A histidine on a loop next to a β-strand marks one edge of the binding site on this target, a BrnT family toxin from Actinomycetes. From there the site runs across strands bearing several nonpolar side chains to a more polar helix. All structures and binding effects described here come from computation, and none has been measured.

Target sequence: MWTEDSEAHIVRHGVQPSEVEQALYGRPRLRTAGRHGTTLVLGTSNEGRHLMVVVAEAADGRDFVVTARDMTDNEKRLFREKGQ

Starting minibinder, 93 residues: SDSDRKEFVKKAADEFSEEEAKELYDIAFEELDNDEEFQKVFKKAKTAKEYFEAYDILAEILRKIIKKKFGSISEKAQDDLAEMVFIYYLLPN

Co-folded model of the target and the binder:
């Protein structure tokens, strides 16, 4: 799931790996396709932070996190409407 | 799009006037859309290292634009704007 590069990248932008894991494995959650074969995952941390996480698939079939940020207002609305 | 542009301007408001942020948005995406190195690396990225190579190219282009047209900004602001632009290329259109 994590590479050294991806972990350092999201921490630099104010998102902790634990928050990302909570958003990825918790419910409700909403997945949509990103560009170039990535997946966008909308979810929440245990403290209620609303995150958008970008996931890509490595050559060995394992997923890794590219980046994460807080949801936009439009993403929060979509998440509330369609998250499962 | 107009929605993406408005969001960019809003996030850049601490560093730039509304007009400056709109100009930065337009210049940055035009330069990146036409930068052969960035586009080649980004479109072929399949590993984390390759995604962050693309990010580094993008961030350097943005840094040069900001320095040349608008002057220096904080490193944090530069990083935040670079990340926002990077995520734009990952989102569906």
């Amino acid at each position: 799931m994590w590479t050294e590069d991806s972990e350092a990248h999201i921490v630099r932008h104010g998102v902790q790996p634990s928050e990302v894991e909570q958003a990825l494995y918790g419910r409700p959650r909403l997945r949509t396709a990103g560009r170039h074969g990535t997946t966008l995952v909308l979810g929440t941390s245990n403290e209620g932070r609303h995150l958008m996480v970008v996931v890509a698939e490595a050559a060995d079939g394992r997923d890794f996190v590219v980046t994460a940020r807080d949801m936009t207002d439009n993403e929060k609305r979509l998440f509330r409407e369609k998250g499962q | 799009s107009d929605s993406d542009r408005k969001e960019f301007v809003k996030k850049a408001a601490d560093e730039f006037s509304e007009e400056e942020a709109k100009e930065l948005y337009d210049i940055a995406f035009e330069e990146l859309d036409n930068d052969e190195e960035f586009q080649k690396v980004f479109k072929k990225a399949k590993t984390a290292k390759e995604y962050f190579e693309a990010y580094d190219i993008l961030a350097e282009i943005l840094r040069k634009i900001i320095k040349k047209k608008f002057g220096s900004i904080s490193e944090k602001a530069q990083d935040d704007l670079a990340e926002m632009v990077f995520i734009y290329y990952l989102l569906p259109n």

The loop histidine is target H36, which initially lies against binder F42. Binder helix 4 presents A48, Y51, F52 and Y55 to the target's strands and N-terminal helix. Helix 5 and the loop after it contribute E83, F86, I87, L90, L91 and P92. Each round makes one edit to the template, meaning the best design so far.

With K46->W in place in round 1, predicted binding falls sharply. Binder K46 sits in a loop and only grazes target E57, A58 and F64, and the tryptophan variant cannot be placed reliably on the target. A rigid ring may not fit where a flexible lysine does, though such slight contacts do not explain so large a loss. The starting design remains the template.

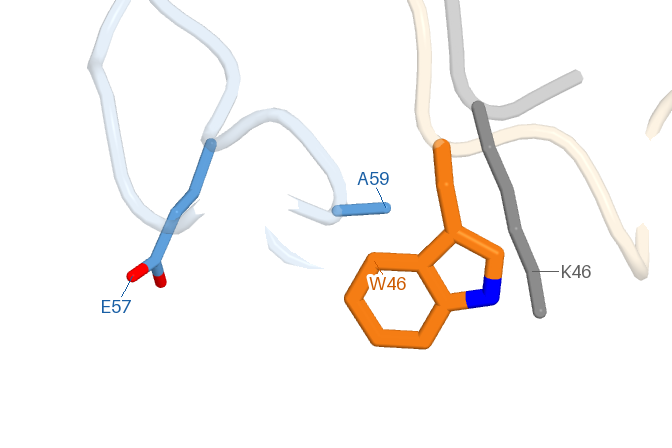
K46->W is shown near target E57 and A59, with the old side chain gray, the new one orange and target residues blue. In every panel, a dashed line is a polar contact in that particular model; some don't hold up in repeat predictions, and the text doesn't count them.

Round 2, F42->L, yields what is predicted to be a better binder. Both side chains rest on target H36 from helix 3, but with leucine, binder Y51 gains a hydrogen bond to the H36 backbone and packing against target T38. The backbone of binder Y88 also bonds to target R35, while binder L90 loses contact with target V54. The smaller side chain may let the binder settle closer to the target's loop. This variant becomes the template.

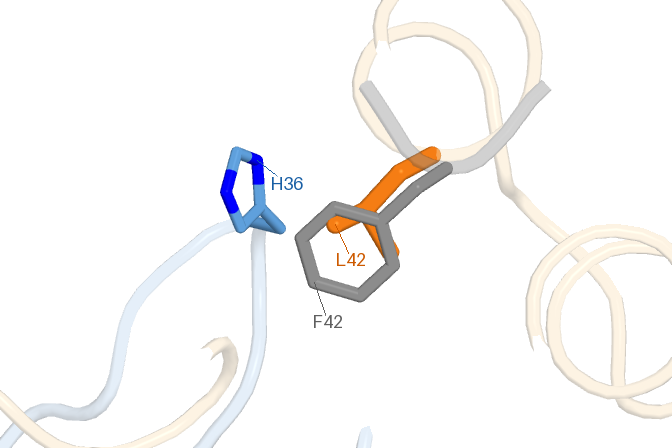
F42->L is shown beside target H36.

For the modelled complex, L42->Q in round 3 is an affinity-reducing change. Glutamine replaces packing against target H36 with a hydrogen bond, and binder K43 now touches that histidine, but binder Y51 loses its bond to the H36 backbone. The new polar contact apparently does not repay the loss of a well-fitted nonpolar one. L42 is kept.

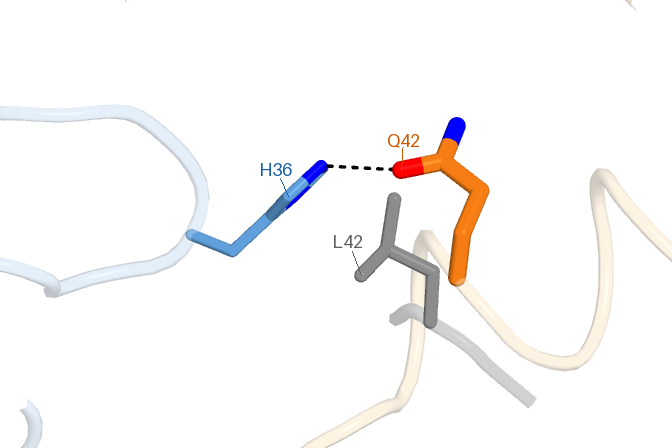
L42->Q is shown beside target H36.

Round 4 modifies the binder through E83->D, and its computed affinity falls. From helix 5, either acid forms hydrogen bonds with target H9 and T67 and touches target H13. Aspartate, shorter by a methylene, no longer packs against H9. Reach therefore seems to matter as well as charge, and a new bond from binder D80 to target H13 does not compensate. E83 stays.

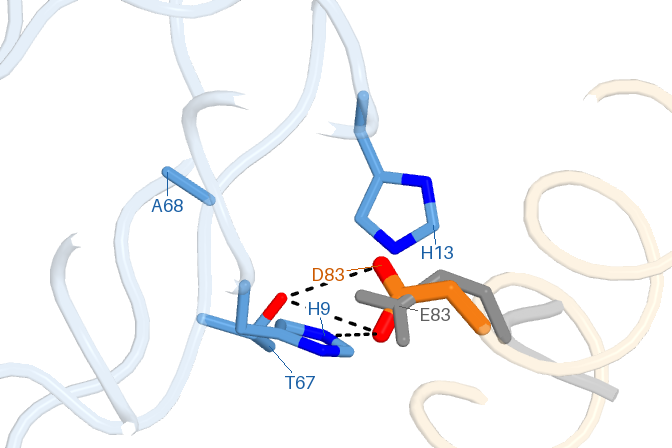
E83->D is shown among target H9, H13, T67 and A68.

With F86->Y in round 5, predicted binding stays about level. Both rings lie against target V66 from helix 5, and the added hydroxyl finds no partner on the target, so it appears to be merely tolerated. Binder D80 again bonds to target H13 without evident benefit. The template is unchanged.

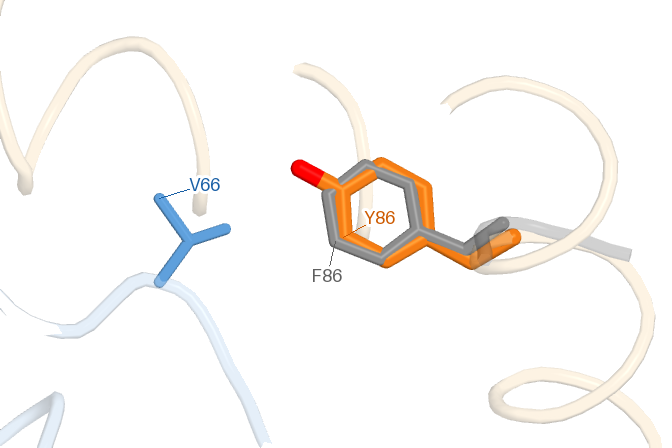
F86->Y is shown next to target V66.

Round 6, L90->W, is expected to give a far worse binder. Binder L90, at the end of helix 5, makes a main-chain hydrogen bond with the backbone of target R35. With tryptophan, no dependable binding arrangement emerges. Tryptophan has the same backbone groups, so the likely cause is a side chain too large for the space. The edit is dropped.

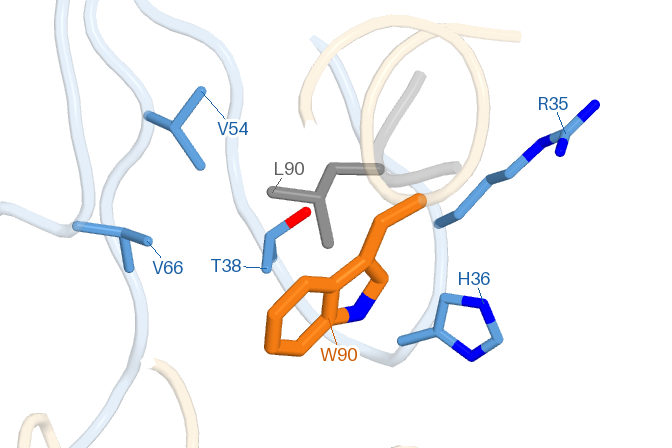
L90->W is shown with target R35, H36, T38, V54 and V66.

In the modelled complex, P92->N in round 7 is a strongly affinity-reducing change. Binder P92 rests on target L40, whereas asparagine only brushes target R35. Backbone hydrogen bonds from binder Y88, Y89 and L91 to R35 also disappear. Proline's constrained ring may hold the end of the binder in the shape that those bonds require. P92 is retained.

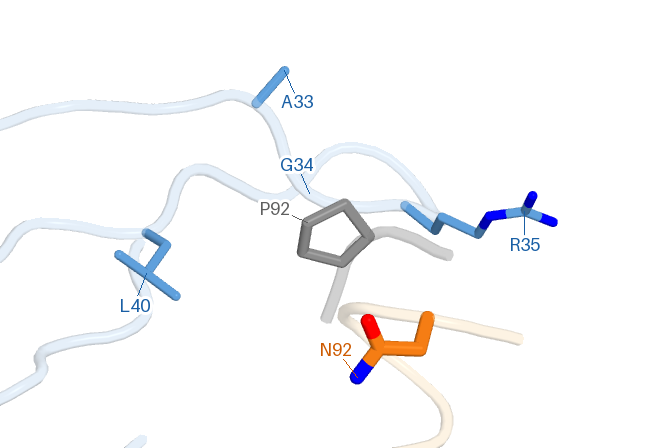
P92->N is shown with target A33, G34, R35 and L40.

Round 8 alters the binder through F86->V, and its predicted affinity drops steeply. Phenylalanine lies against target V66, but the valine variant has no well-defined position on the target. Valine is short and β-branched, so it may both leave a gap and weaken helix 5. The template keeps F86.

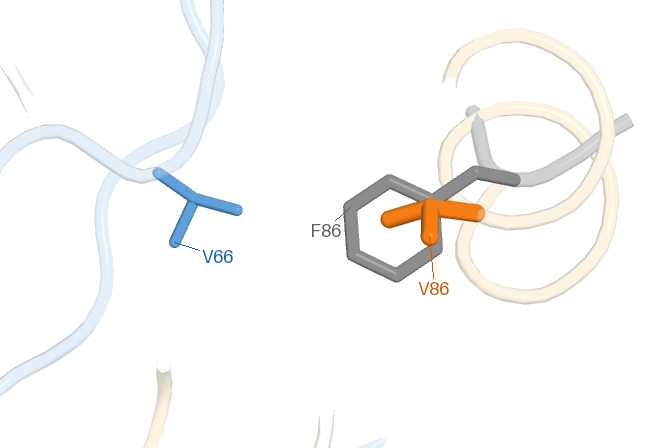
F86->V is shown next to target V66.

With Y51->H in round 9, computed binding falls. Histidine preserves the bond from helix 4 to the backbone of target H36 and the packing against target T38 and V66, but not that against A56 and F64. Binder A48 also loses target F64. The smaller, more polar ring probably covers this nonpolar patch less well, and the edit is discarded.

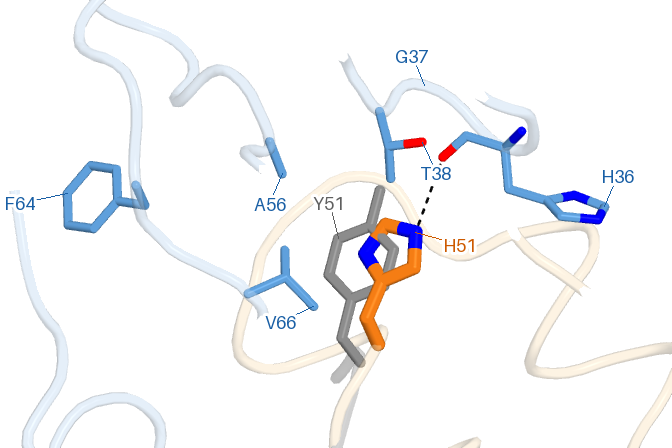
Y51->H is shown among target H36, T38, A56, F64 and V66.

Round 10, F52->L, gives a better binder by prediction. Leucine on helix 4 touches target D5, S6 and H9, just as phenylalanine does. Farther away, binder E7 gains hydrogen bonds to target N74 while approaching the like-charged D73. Binder E83 loses its packing against target H9, binder F86 leaves target V66, and binder Y88 loses its bond to target R35. A smaller side chain may permit a better overall seating, although these mixed changes identify no single cause. The template now carries F42->L + F52->L.

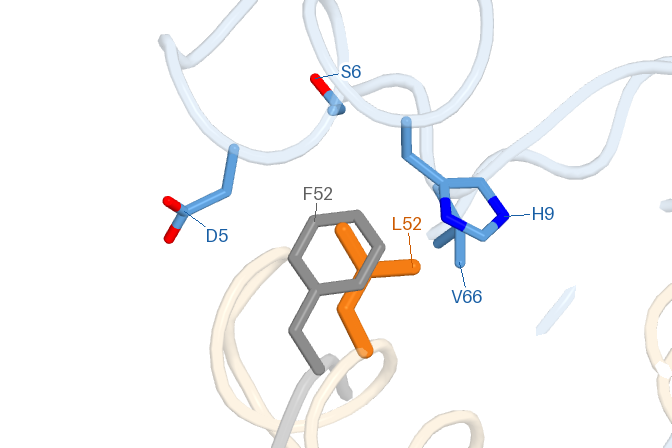
F52->L is shown with target D5, S6, H9 and V66.

For the modelled complex, E7->L in round 11 is roughly affinity-neutral. Leucine on helix 1 merely skims target T72, giving up the bonds to target N74 but also removing a negative charge near target D73. Binder K10 loses its salt bridge to D73, while the contacts lost in round 10 return. These effects may cancel, and the N74 bonds appear dispensable. E7 stays in the template.

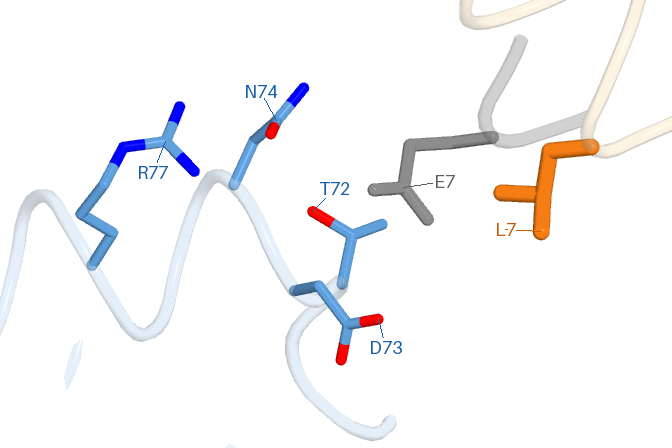
E7->L is shown near target T72, D73, N74 and R77.

Round 12 changes the binder through F86->L, and its expected affinity falls. In this template F86 lies against target T67, whereas leucine makes no lasting contact with the target. Other contacts shift too, including loss of the bonds between binder E7 and target N74. Taken with the tyrosine and valine variants, the result suggests that position 86 needs the reach of an aromatic ring. F86 is kept.

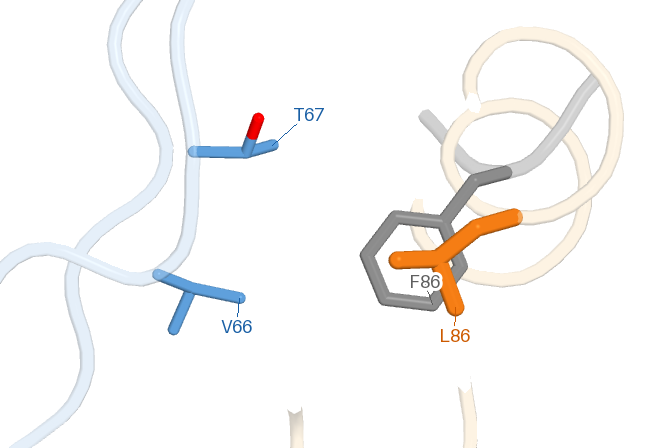
F86->L is shown beside target V66 and T67.

With L90->G in round 13, predicted binding falls sharply. Here binder L90 packs against target H36 and T38 as well as bonding to the R35 backbone, and the glycine variant yields no trustworthy complex. Glycine removes the side chain and may loosen the helix end. Since tryptophan also fares badly, an intermediate size seems to suit this position, and L90 remains.

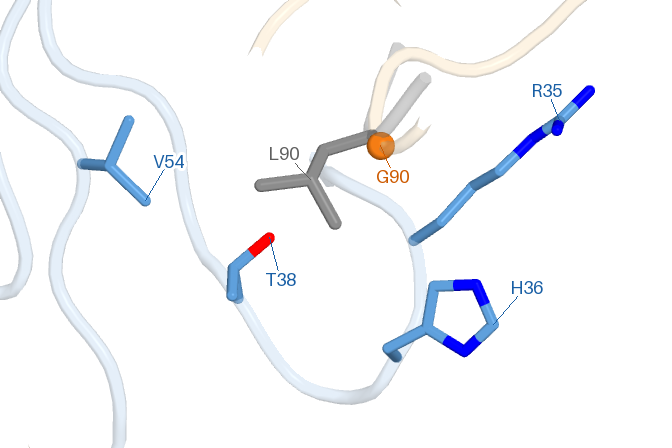
L90->G is shown with target R35, H36, T38 and V54.

Round 14, M84->A, is predicted to be about neutral. Methionine on helix 5 has only glancing contact with target R69 and T72, and alanine has none that persists. Binder E7 loses its bonds to target N74, while the backbones of binder Y88 and L91 gain bonds to target R35. The methionine probably adds little to the interface. The template is unchanged.

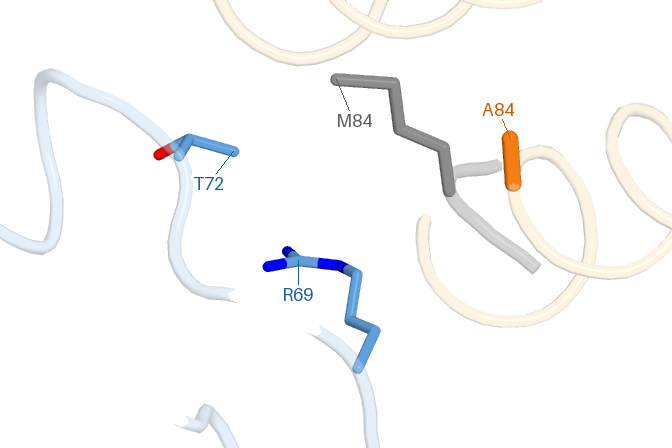
M84->A is shown near target R69 and T72.

In the computed complex, K43->R in round 15 is an essentially affinity-neutral change. Both side chains only brush target H36 from helix 3, as fits a peripheral swap that preserves charge. Elsewhere, binder S3 bonds to target N74 and binder L90 reaches target V54, while binder L91 leaves target L40. The edit is not carried forward.

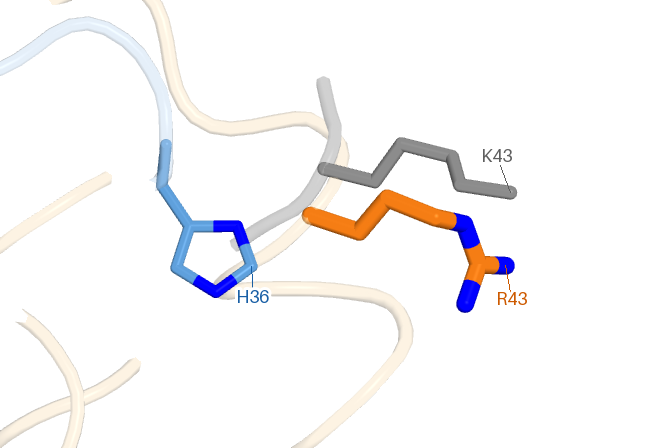
K43->R is shown beside target H36.

Round 16 modifies the binder through A48->Y, and its predicted affinity declines. Alanine on helix 4 fits against target T3 and F64. Tyrosine keeps F64, loses T3 and extends to target D5, S6 and V66. The wider contact brings no benefit, perhaps because the ring crowds a spot where the two proteins otherwise approach closely. A48 is retained.

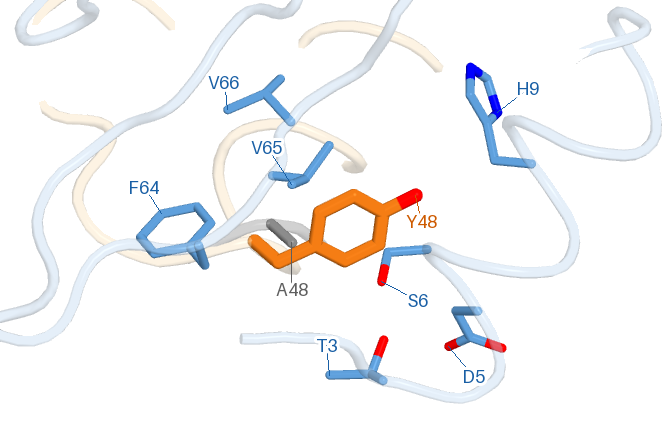
A48->Y is shown among target T3, D5, S6, F64 and V66.

With D80->H in round 17, modelled binding falls. Aspartate on helix 5 scarcely reaches target H13, and histidine holds no stable target contact. Binder E7 loses its bonds to target N74, but that also happens in neutral variants, so the contacts leave the decline unexplained. A negative charge may be useful near target R12 and H13. D80 stays.

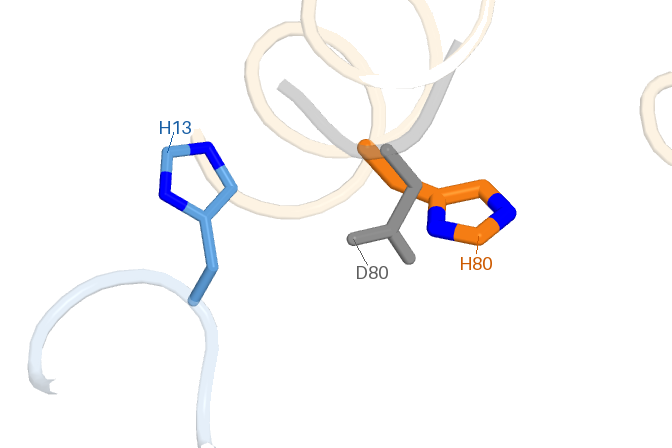
D80->H is shown next to target H13.

Round 18, L42->V, is predicted to give a much worse binder. Valine still touches target H36, and binder Y89 joins it there, while binder E7 parts from target N74. The contacts do not account for the size of the loss. Valine's shorter, β-branched shape may fit the histidine poorly or destabilize helix 3. The template keeps L42.

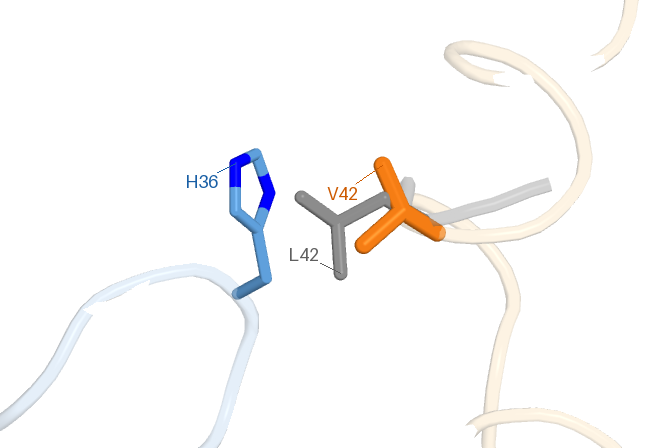
L42->V is shown beside target H36.

For the modelled complex, Y51->W in round 19 is an affinity-reducing change. Tryptophan retains the packing against target T38, A56, F64 and V66 but loses the hydrogen bond to the backbone of target H36, amid other shifts around the interface. Histidine shows the converse, keeping the bond with less packing, which suggests that tyrosine is favored because it supplies both. Y51 is kept.

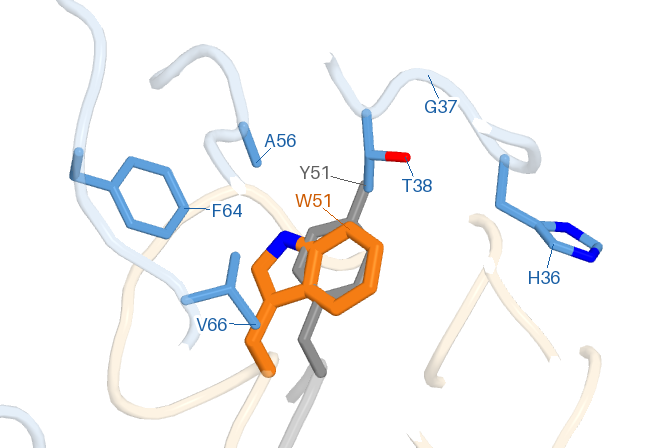
Y51->W is shown among target H36, T38, A56, F64 and V66.

The best design overall is the round 10 template, carrying F42->L + F52->L. It is predicted to bind far better than the starting design, and its interface is modelled with confidence.

Final sequence: SDSDRKEFVKKAADEFSEEEAKELYDIAFEELDNDEEFQKVLKKAKTAKEYLEAYDILAEILRKIIKKKFGSISEKAQDDLAEMVFIYYLLPN

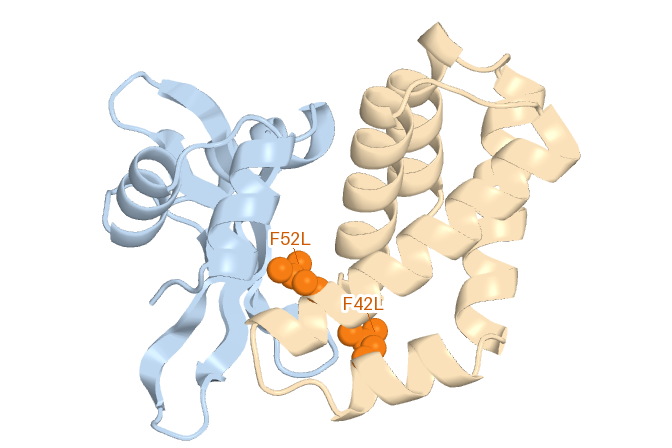
The whole final complex is shown with the target pale blue, the binder pale orange and the side chains that differ from the start as orange spheres.

Against this target, the predictions favor close fit over added bulk. Leucine is the best residue tried at binder position 42, against target H36, and it outperforms phenylalanine at position 52, against target D5, S6 and H9. Binder position 48 favors a small side chain beside target T3 and F64. Over the target's strands, aromatic rings are preferred: tyrosine at binder position 51, for both packing and a bond to the H36 backbone, and phenylalanine or tyrosine at position 86.

Along binder helix 5, the predictions favor glutamate at position 83, reaching target H9 and T67, and aspartate over histidine at position 80. They strongly favor keeping binder L90 and P92, in the segment whose backbone engages target R35. Binder Y55, D79, I87 and L91 also make contacts, but their alternatives are untested, while positions 7, 43 and 84 tolerate the edits tried. The changes to avoid most are valine at binder position 42 or 86, tryptophan at 46 or 90, glycine at 90 and asparagine at 92, each of which brings a large predicted loss of binding.